User: The target is a NUDIX hydrolase from Alphaproteobacteria.

Target sequence: MPEGDDKLRRVCAHCRFVDYINPKIVAGSVVTKDRSILLCRRAIEPRKGYWTLPAGFMEEGETVEEAARREAREEACADIRIHQLLAVYSVPRIAQVQVMFRASLESDIAAGPESEEVGLFAWKDIPWSELAFPTVVWALTQYAGVRDQAAFPPFSNPPGTEKLTH

Starting minibinder: GPAEYFSPEQRKQDLEFAKSMSSYALRQWKGLLQQSIKNYEANLNPKLTPEKRESRKQKTIYMVELIEMVLREHAAEAAKAAQ

The two are predicted to dock like this:
């Protein structure tokens, strides 16, 4: 039995290995070209048909930057150049930490297998009523505040979310 | 009406997502939705057909109404907590 732990842990009955249950890391990016933003329309549940940013689970052996680049390539066939960290979001209710970058597009785009379609949206044309997740709204609104800045301090959860994420 | 542009399951999910957001984030999102309504009314996106533009406009109106309801609930809860 693990000593000093006050959280539920899985213990292998065969080898007594303790498997800690930790949050998953999601890596993604706000990718731009000429001030237009890359969005991917989801082909799978949850929120099929809604628009999101290219993002997904970080895999072992990757840095978070590598995961963000891989997800952009997988979801939108997009090569990106990462500029800097935009935000780190804590979402304990779904056991996730989301790492979001600001990046620029360096290729053409096309829908990957998990995307129904992809697009570059001028700011005025973003389908705000059809965004898939609250964190997409967070990232885009925070990005808007810094879109013309060469560098900026990264963001976290918007004010007032501390009680709502649990 | 606006509700017909979302399925019942989509509307349930939209409510859950709005309720998961702080008043601060909801006000920012609402401002962007309201600007989008103006842009749709002014026909500012030449890529949209009239049918698609109307659909997105109605969806946007629905989301503003949903957010306003959630903001009223937040205000009522805050007023109760101050008693």
């Amino acid at each position: 039995m693990p000593e000093g732990d006050d959280k539920l842990r899985r213990v292998c009955a065969h080898c007594r290995f303790v498997d800690y249950i930790n949050p998953k890391i999601v890596a993604g990016s706000v990718v731009t070209k000429d001030r237009s933003i890359l969005l991917c329309r989801r082909a799978i549940e949850p929120r099929k048909g809604y628009w999101t940013l290219p993002a997904g689970f970080m895999e072992e052996g990757e840095t978070v930057e590598e995961a963000a680049r891989r997800e952009a390539r997988e979801e939108a066939c997009a090569d990106i150049r990462i500029h800097q960290l935009l935000a780190v979001y804590s979402v304990p209710r779904i056991a996730q930490v989301q790492v979001m970058f600001r990046a620029s597009l360096e290729s053409d785009i096309a829908a990957g297998p998990e995307s129904e379609e992809v697009g570059l949206f001028a700011w005025k044309d973003i389908p705000w009523s059809e965004l898939a997740f609250p964190t997409v709204v967070w990232a885009l609104t925070q990005y808007a505040g810094v879109r013309d800045q060469a560098a900026f301090p990264p963001f976290s959860n918007p004010p007032g979310t501390e009680k709502l994420t649990h | 009406g606006p509700a017909e542009y979302f399925s019942p399951e989509q509307r349930k999910q939209d409510l859950e997502f709005a309720k998961s957001m702080s008043s601060y984030a909801l006000r920012q999102w609402k401002g962007l939705l309201q600007q989008s309504i103006k842009n749709y009314e002014a026909n500012l996106n030449p890529k949209l057909t009239p049918e698609k533009r109307e659909s997105r406009k109605q969806k946007t109106i629905y989301m503003v109404e949903l957010i306003e309801m959630v903001l009223r609930e937040h205000a009522a809860e805050a007023a109760k907590a101050a008693q």

Reply: Every structure and binding outcome here is a prediction from a model of the interface, not a measurement.

User: What does A25I do in the binder's third helix?

Reply: Predicted affinity is essentially unchanged. The binder's Ala25 only grazes the target's Trp138 and Pro158, while isoleucine packs against both. There seems to be room for a larger nonpolar group but little reward for it, so the starting design remains the current lead.

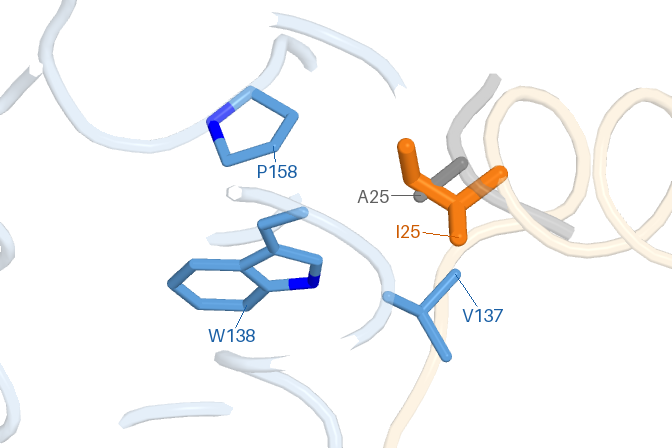
A25I near the target's Val137, Trp138 and Pro158, with the old side chain gray, the new one orange and target residues blue. Each close-up shows one of several predicted models, with close polar atoms joined by dashes; the text follows the consensus of the predictions, so the two can differ.

User: And M21I, in the loop before that helix?

Reply: It is expected to reduce affinity sharply. The binder's Met21 rests on the target's Pro134 and Val137, but with isoleucine the model finds no reliable bound arrangement. Methionine's flexible, unbranched chain may fit where a branched one cannot, though there are no new contacts to check this against. Met21 stays.

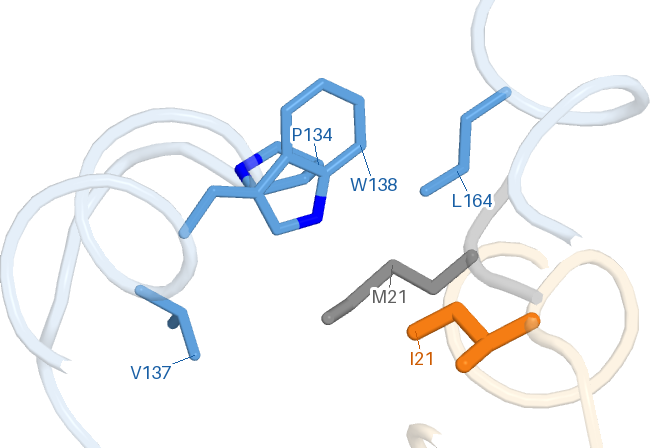
M21I with the target's Pro134, Val137, Trp138 and Leu164.

User: How does N45S fare?

Reply: It is level with the current lead by the score, and is not adopted. The binder's loop residue Asn45 lies against the target's Asp125, which the shorter serine hardly reaches. Elsewhere, the binder's Ser22 gains contact with the target's Thr161.

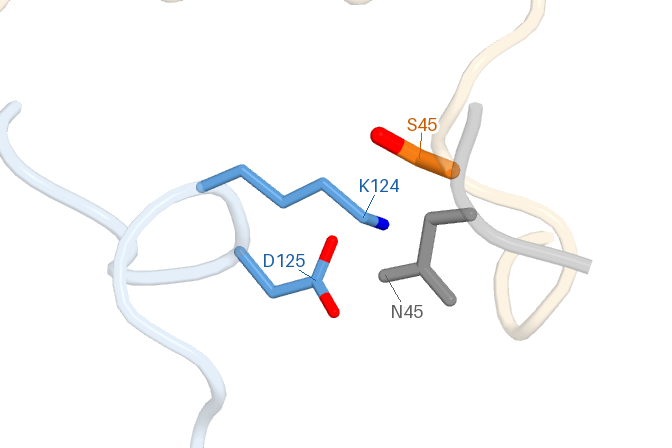
N45S beside the target's Lys124 and Asp125.

User: What about M63T, in the fourth helix?

Reply: The change is computed to be unfavorable and is dropped. Both side chains pack on the target's Ser129, so the local contact doesn't explain it. However, the binder's Leu32 loses the target's Trp123, and the binder's Arg56 loses its salt bridge to the target's Glu130. Threonine suits helices less well and may shift this one.

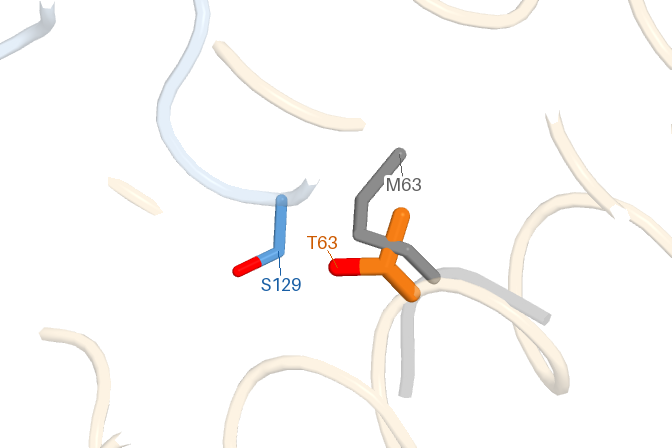
M63T next to the target's Ser129.

User: What happens with M21L?

Reply: It brings a large predicted loss. Leucine keeps the target's Pro134 but lets go of Val137. The binder's Ser22 moves its hydrogen bond from the target's Pro159 backbone to that of Gly160, and the binder's Gln10 and Gln13 lose contacts too. With isoleucine also faring poorly, methionine's shape appears to matter beyond its hydrophobicity, and it is retained.

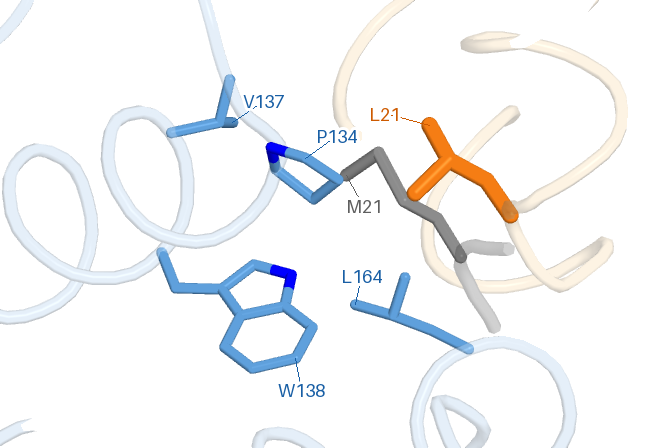
M21L among the target's Pro134, Val137, Trp138 and Leu164.

User: And D14P, in the second helix?

Reply: This candidate is much less likely to bind, by the model, and is discarded. The binder's Asp14 forms a salt bridge with the target's Arg47 and a hydrogen bond with Tyr50, whereas proline makes no lasting contact. Proline also lacks a backbone NH and probably distorts the helix, so the lost contacts may be only part of the cause.

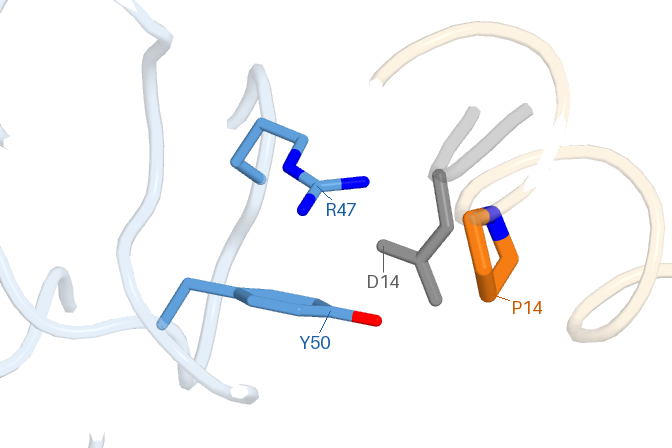
D14P facing the target's Arg47 and Tyr50.

User: What comes of L32A, in the third helix?

Reply: It is expected to enhance affinity and becomes the current lead. The binder's Leu32 touches the target's Trp123 and Trp128, while alanine keeps only Trp128. The binder's Lys59 also trades its salt bridge with the target's Glu130 for a hydrogen bond to Tyr50. The smaller side chain may let the helices settle more comfortably, though the contacts alone don't establish that.

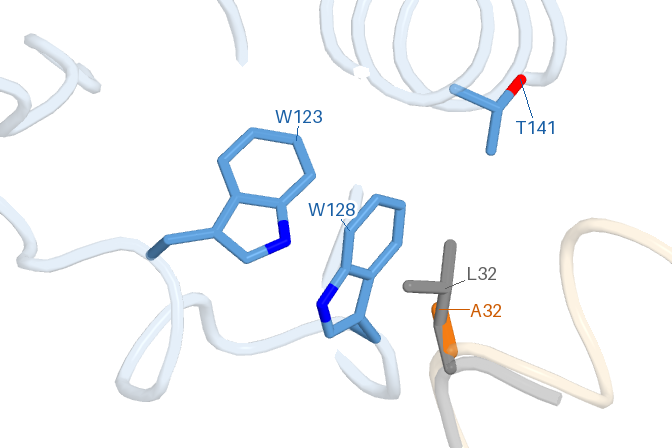
L32A with the target's Trp123, Trp128 and Thr141.

User: How about T60S, in the fourth helix?

Reply: The result is a predicted gain, so the current lead now carries L32A+T60S. The binder's Thr60 hydrogen-bonds to the target's Ser129, which serine only brushes. Farther away, the binder's Gln10 gains a hydrogen bond to the target's Tyr50, and the binder's Asn45 bonds to the target's Asp125 and Lys124 backbone. The binder's Gln13 and Asp14 lose their polar links to the target's Arg47. Any benefit seems to come from an overall readjustment.

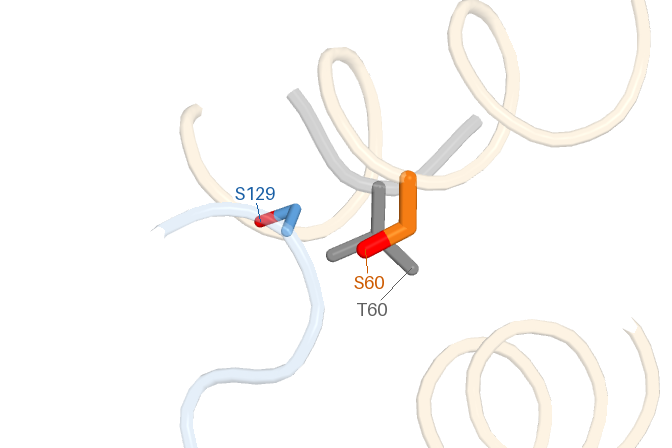
T60S beside the target's Ser129.

User: What is the effect of S22D?

Reply: It is far inferior by the score and is set aside. The binder's loop residue Ser22 hydrogen-bonds to the target's Pro159 backbone and nestles against Gly160 and Thr161. Aspartate keeps only Thr161, and its carboxylate cannot donate a hydrogen bond as a hydroxyl can. The binder's Phe17 and Ala25 also lose the target's Val137 and Pro158, respectively. The binder's Asp14 regains its salt bridge, evidently without compensating.

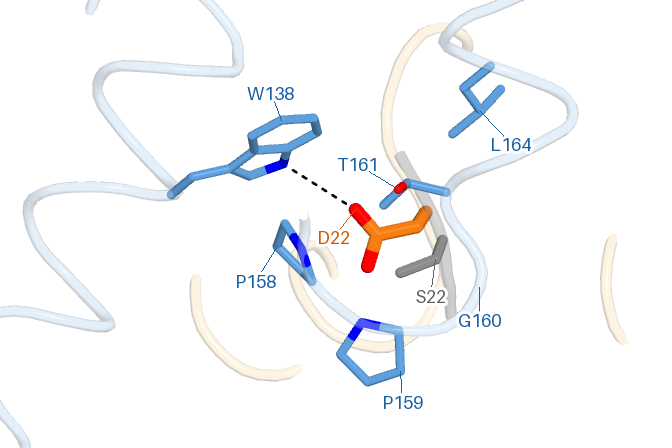
S22D near the target's Trp138, Pro158, Pro159, Gly160, Thr161 and Leu164.

User: And W29I, in the third helix?

Reply: It is expected to reduce affinity, so tryptophan stays. The binder's Trp29 packs on the target's Trp128 and Val137 and hydrogen-bonds to the Trp128 backbone. Isoleucine holds only Val137. It has neither the broad ring nor the indole NH, which plausibly explains the result.

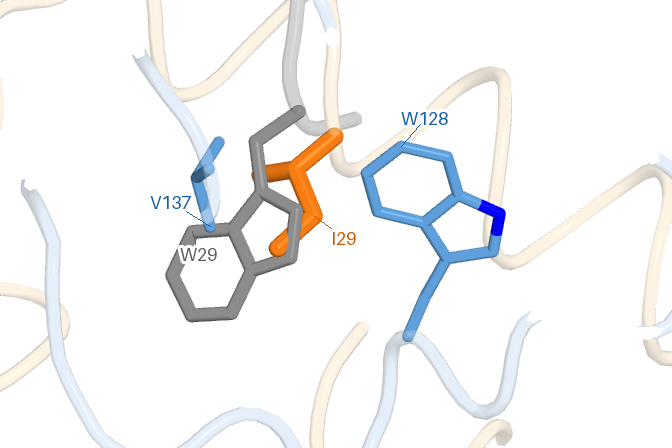
W29I with the target's Trp128 and Val137.

User: Does K47V make a difference?

Reply: The change is computed to be neutral and is not kept. The binder's loop residue Lys47 just skims the target's Leu120, and valine just skims Asp125. This position appears too peripheral for its charge to matter much.

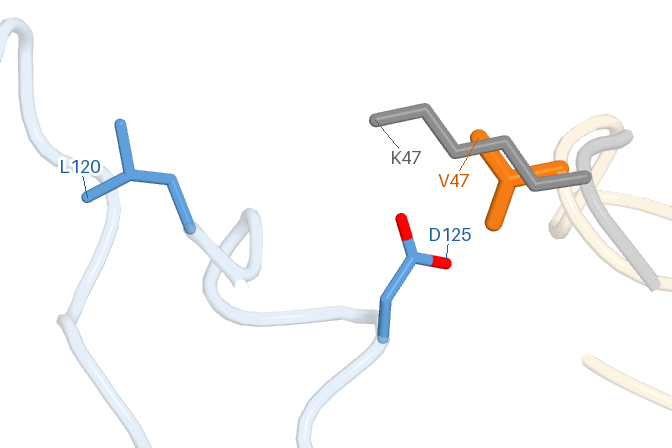
K47V near the target's Leu120 and Asp125.

User: How does S22Y compare with the current lead?

Reply: It gives a large predicted loss and is dropped. Tyrosine still packs on the target's Gly160 and Thr161 but misses the hydrogen bond to the Pro159 backbone. The binder's Gln10 and Lys59 also lose their hydrogen bonds to the target's Tyr50. Aspartate forfeits the same Pro159 bond, which suggests this site needs a small donor close to the binder's backbone.

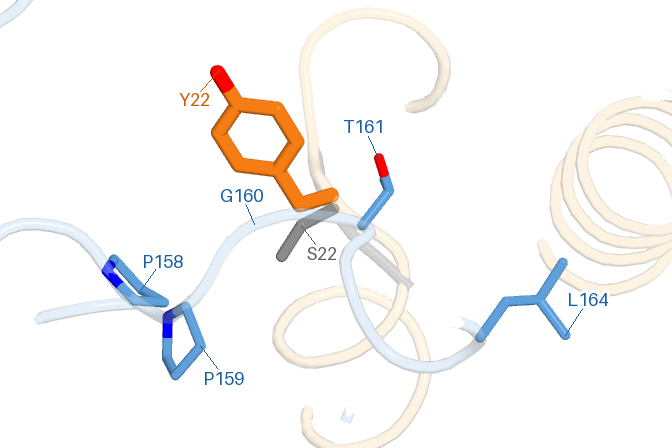
S22Y alongside the target's Pro158, Pro159, Gly160, Thr161 and Leu164.

User: What about S36L, in the third helix?

Reply: The candidate is far less likely to bind, by the model, so serine remains. The binder's Ser36 lightly touches the target's Ile126 and Trp128, while leucine presses on Pro127 and Trp128. The binder's Asn45 loses its hydrogen bonds to the target's Lys124 and Asp125, and the binder's Arg56 packs less against the target's Glu130. The added bulk may crowd the interface.

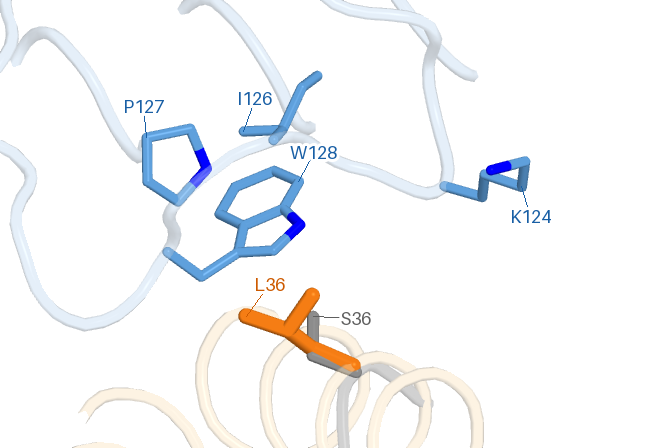
S36L with the target's Lys124, Ile126, Pro127 and Trp128.

User: And Y40L, one turn along?

Reply: Expected affinity is about the same, and the current lead stands. The binder's Tyr40 has only glancing contact with the target's Ile126, and leucine has no consistent contact. The binder's Asn45 and Arg56 lose the same interactions as in S36L, so those losses alone are unlikely to explain that candidate's result.

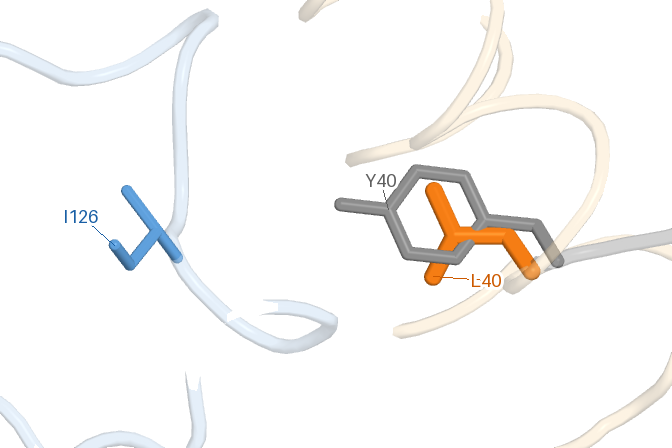
Y40L near the target's Ile126.

User: What does K19F do, in the second helix?

Reply: It brings neither a predicted gain nor a loss, and is left out. Lysine and phenylalanine both sit at the very edge of contact with the target's Leu164, so the ring apparently has little to pack against.

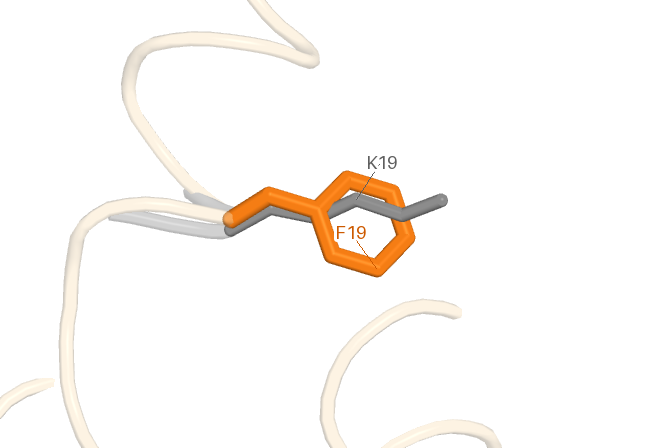
K19F, with no target residue close enough to be drawn.

User: And Y24F, in the third helix?

Reply: The two designs are comparable by the score, so the binder keeps Tyr24. Either ring packs on the target's Pro159, a common pairing of aromatic side chain and proline. The hydroxyl seems dispensable.

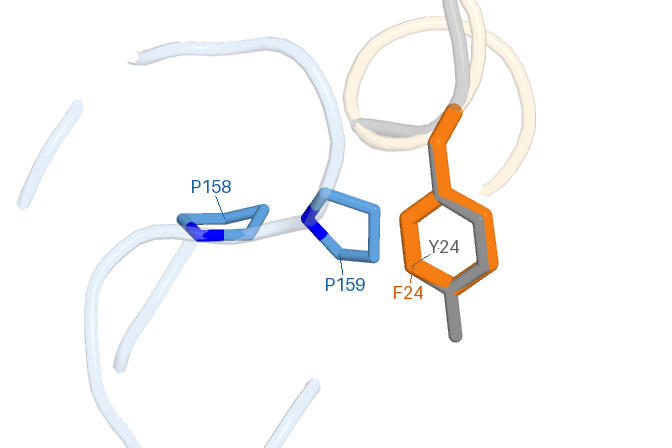
Y24F next to the target's Pro158 and Pro159.

User: Which design comes out best overall?

Reply: The one carrying L32A+T60S, which is superior to the start by the score and has a confidently predicted interface.

Final sequence: GPAEYFSPEQRKQDLEFAKSMSSYALRQWKGALQQSIKNYEANLNPKLTPEKRESRKQKSIYMVELIEMVLREHAAEAAKAAQ

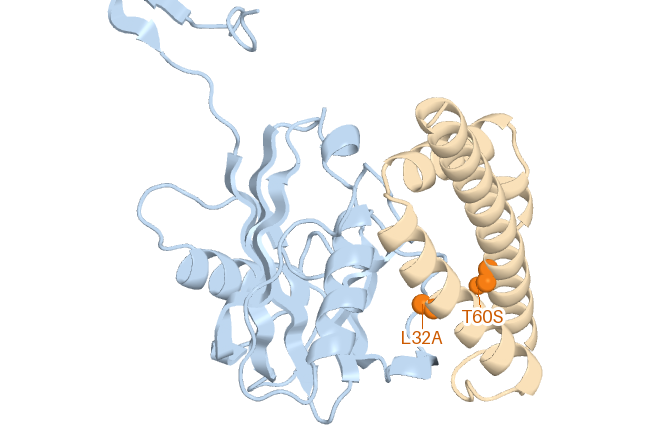
The whole final complex, with the target pale blue, the binder pale orange and the side chains changed by L32A+T60S as orange spheres.

User: What does this target want from a binder?

Reply: The predictions favor flexible, unbranched methionine at binder position 21, against the target's Pro134 and Val137, and a small hydrogen-bond donor, serine, at 22 for the target's Pro159 backbone. They favor tryptophan at 29, where it can both pack on and hydrogen-bond to the target's Trp128. Either aromatic ring tried at 24 serves for the target's Pro159.

The binder's Phe17 and Leu33 add nonpolar packing in the model, and its Lys52 and Arg56 form salt bridges with the target's Glu130, though none of these is varied. Binder positions 19, 25, 40, 45 and 47 tolerate the changes tried.

Where the binder faces the target's Trp128 and Ser129, the predictions favor small side chains at several positions: alanine at 32 and serine at 36 and 60. Methionine is still preferred to threonine at 63. They argue against proline at 14, branching at 21, aspartate or a large ring at 22, loss of the indole at 29 and extra bulk at 36.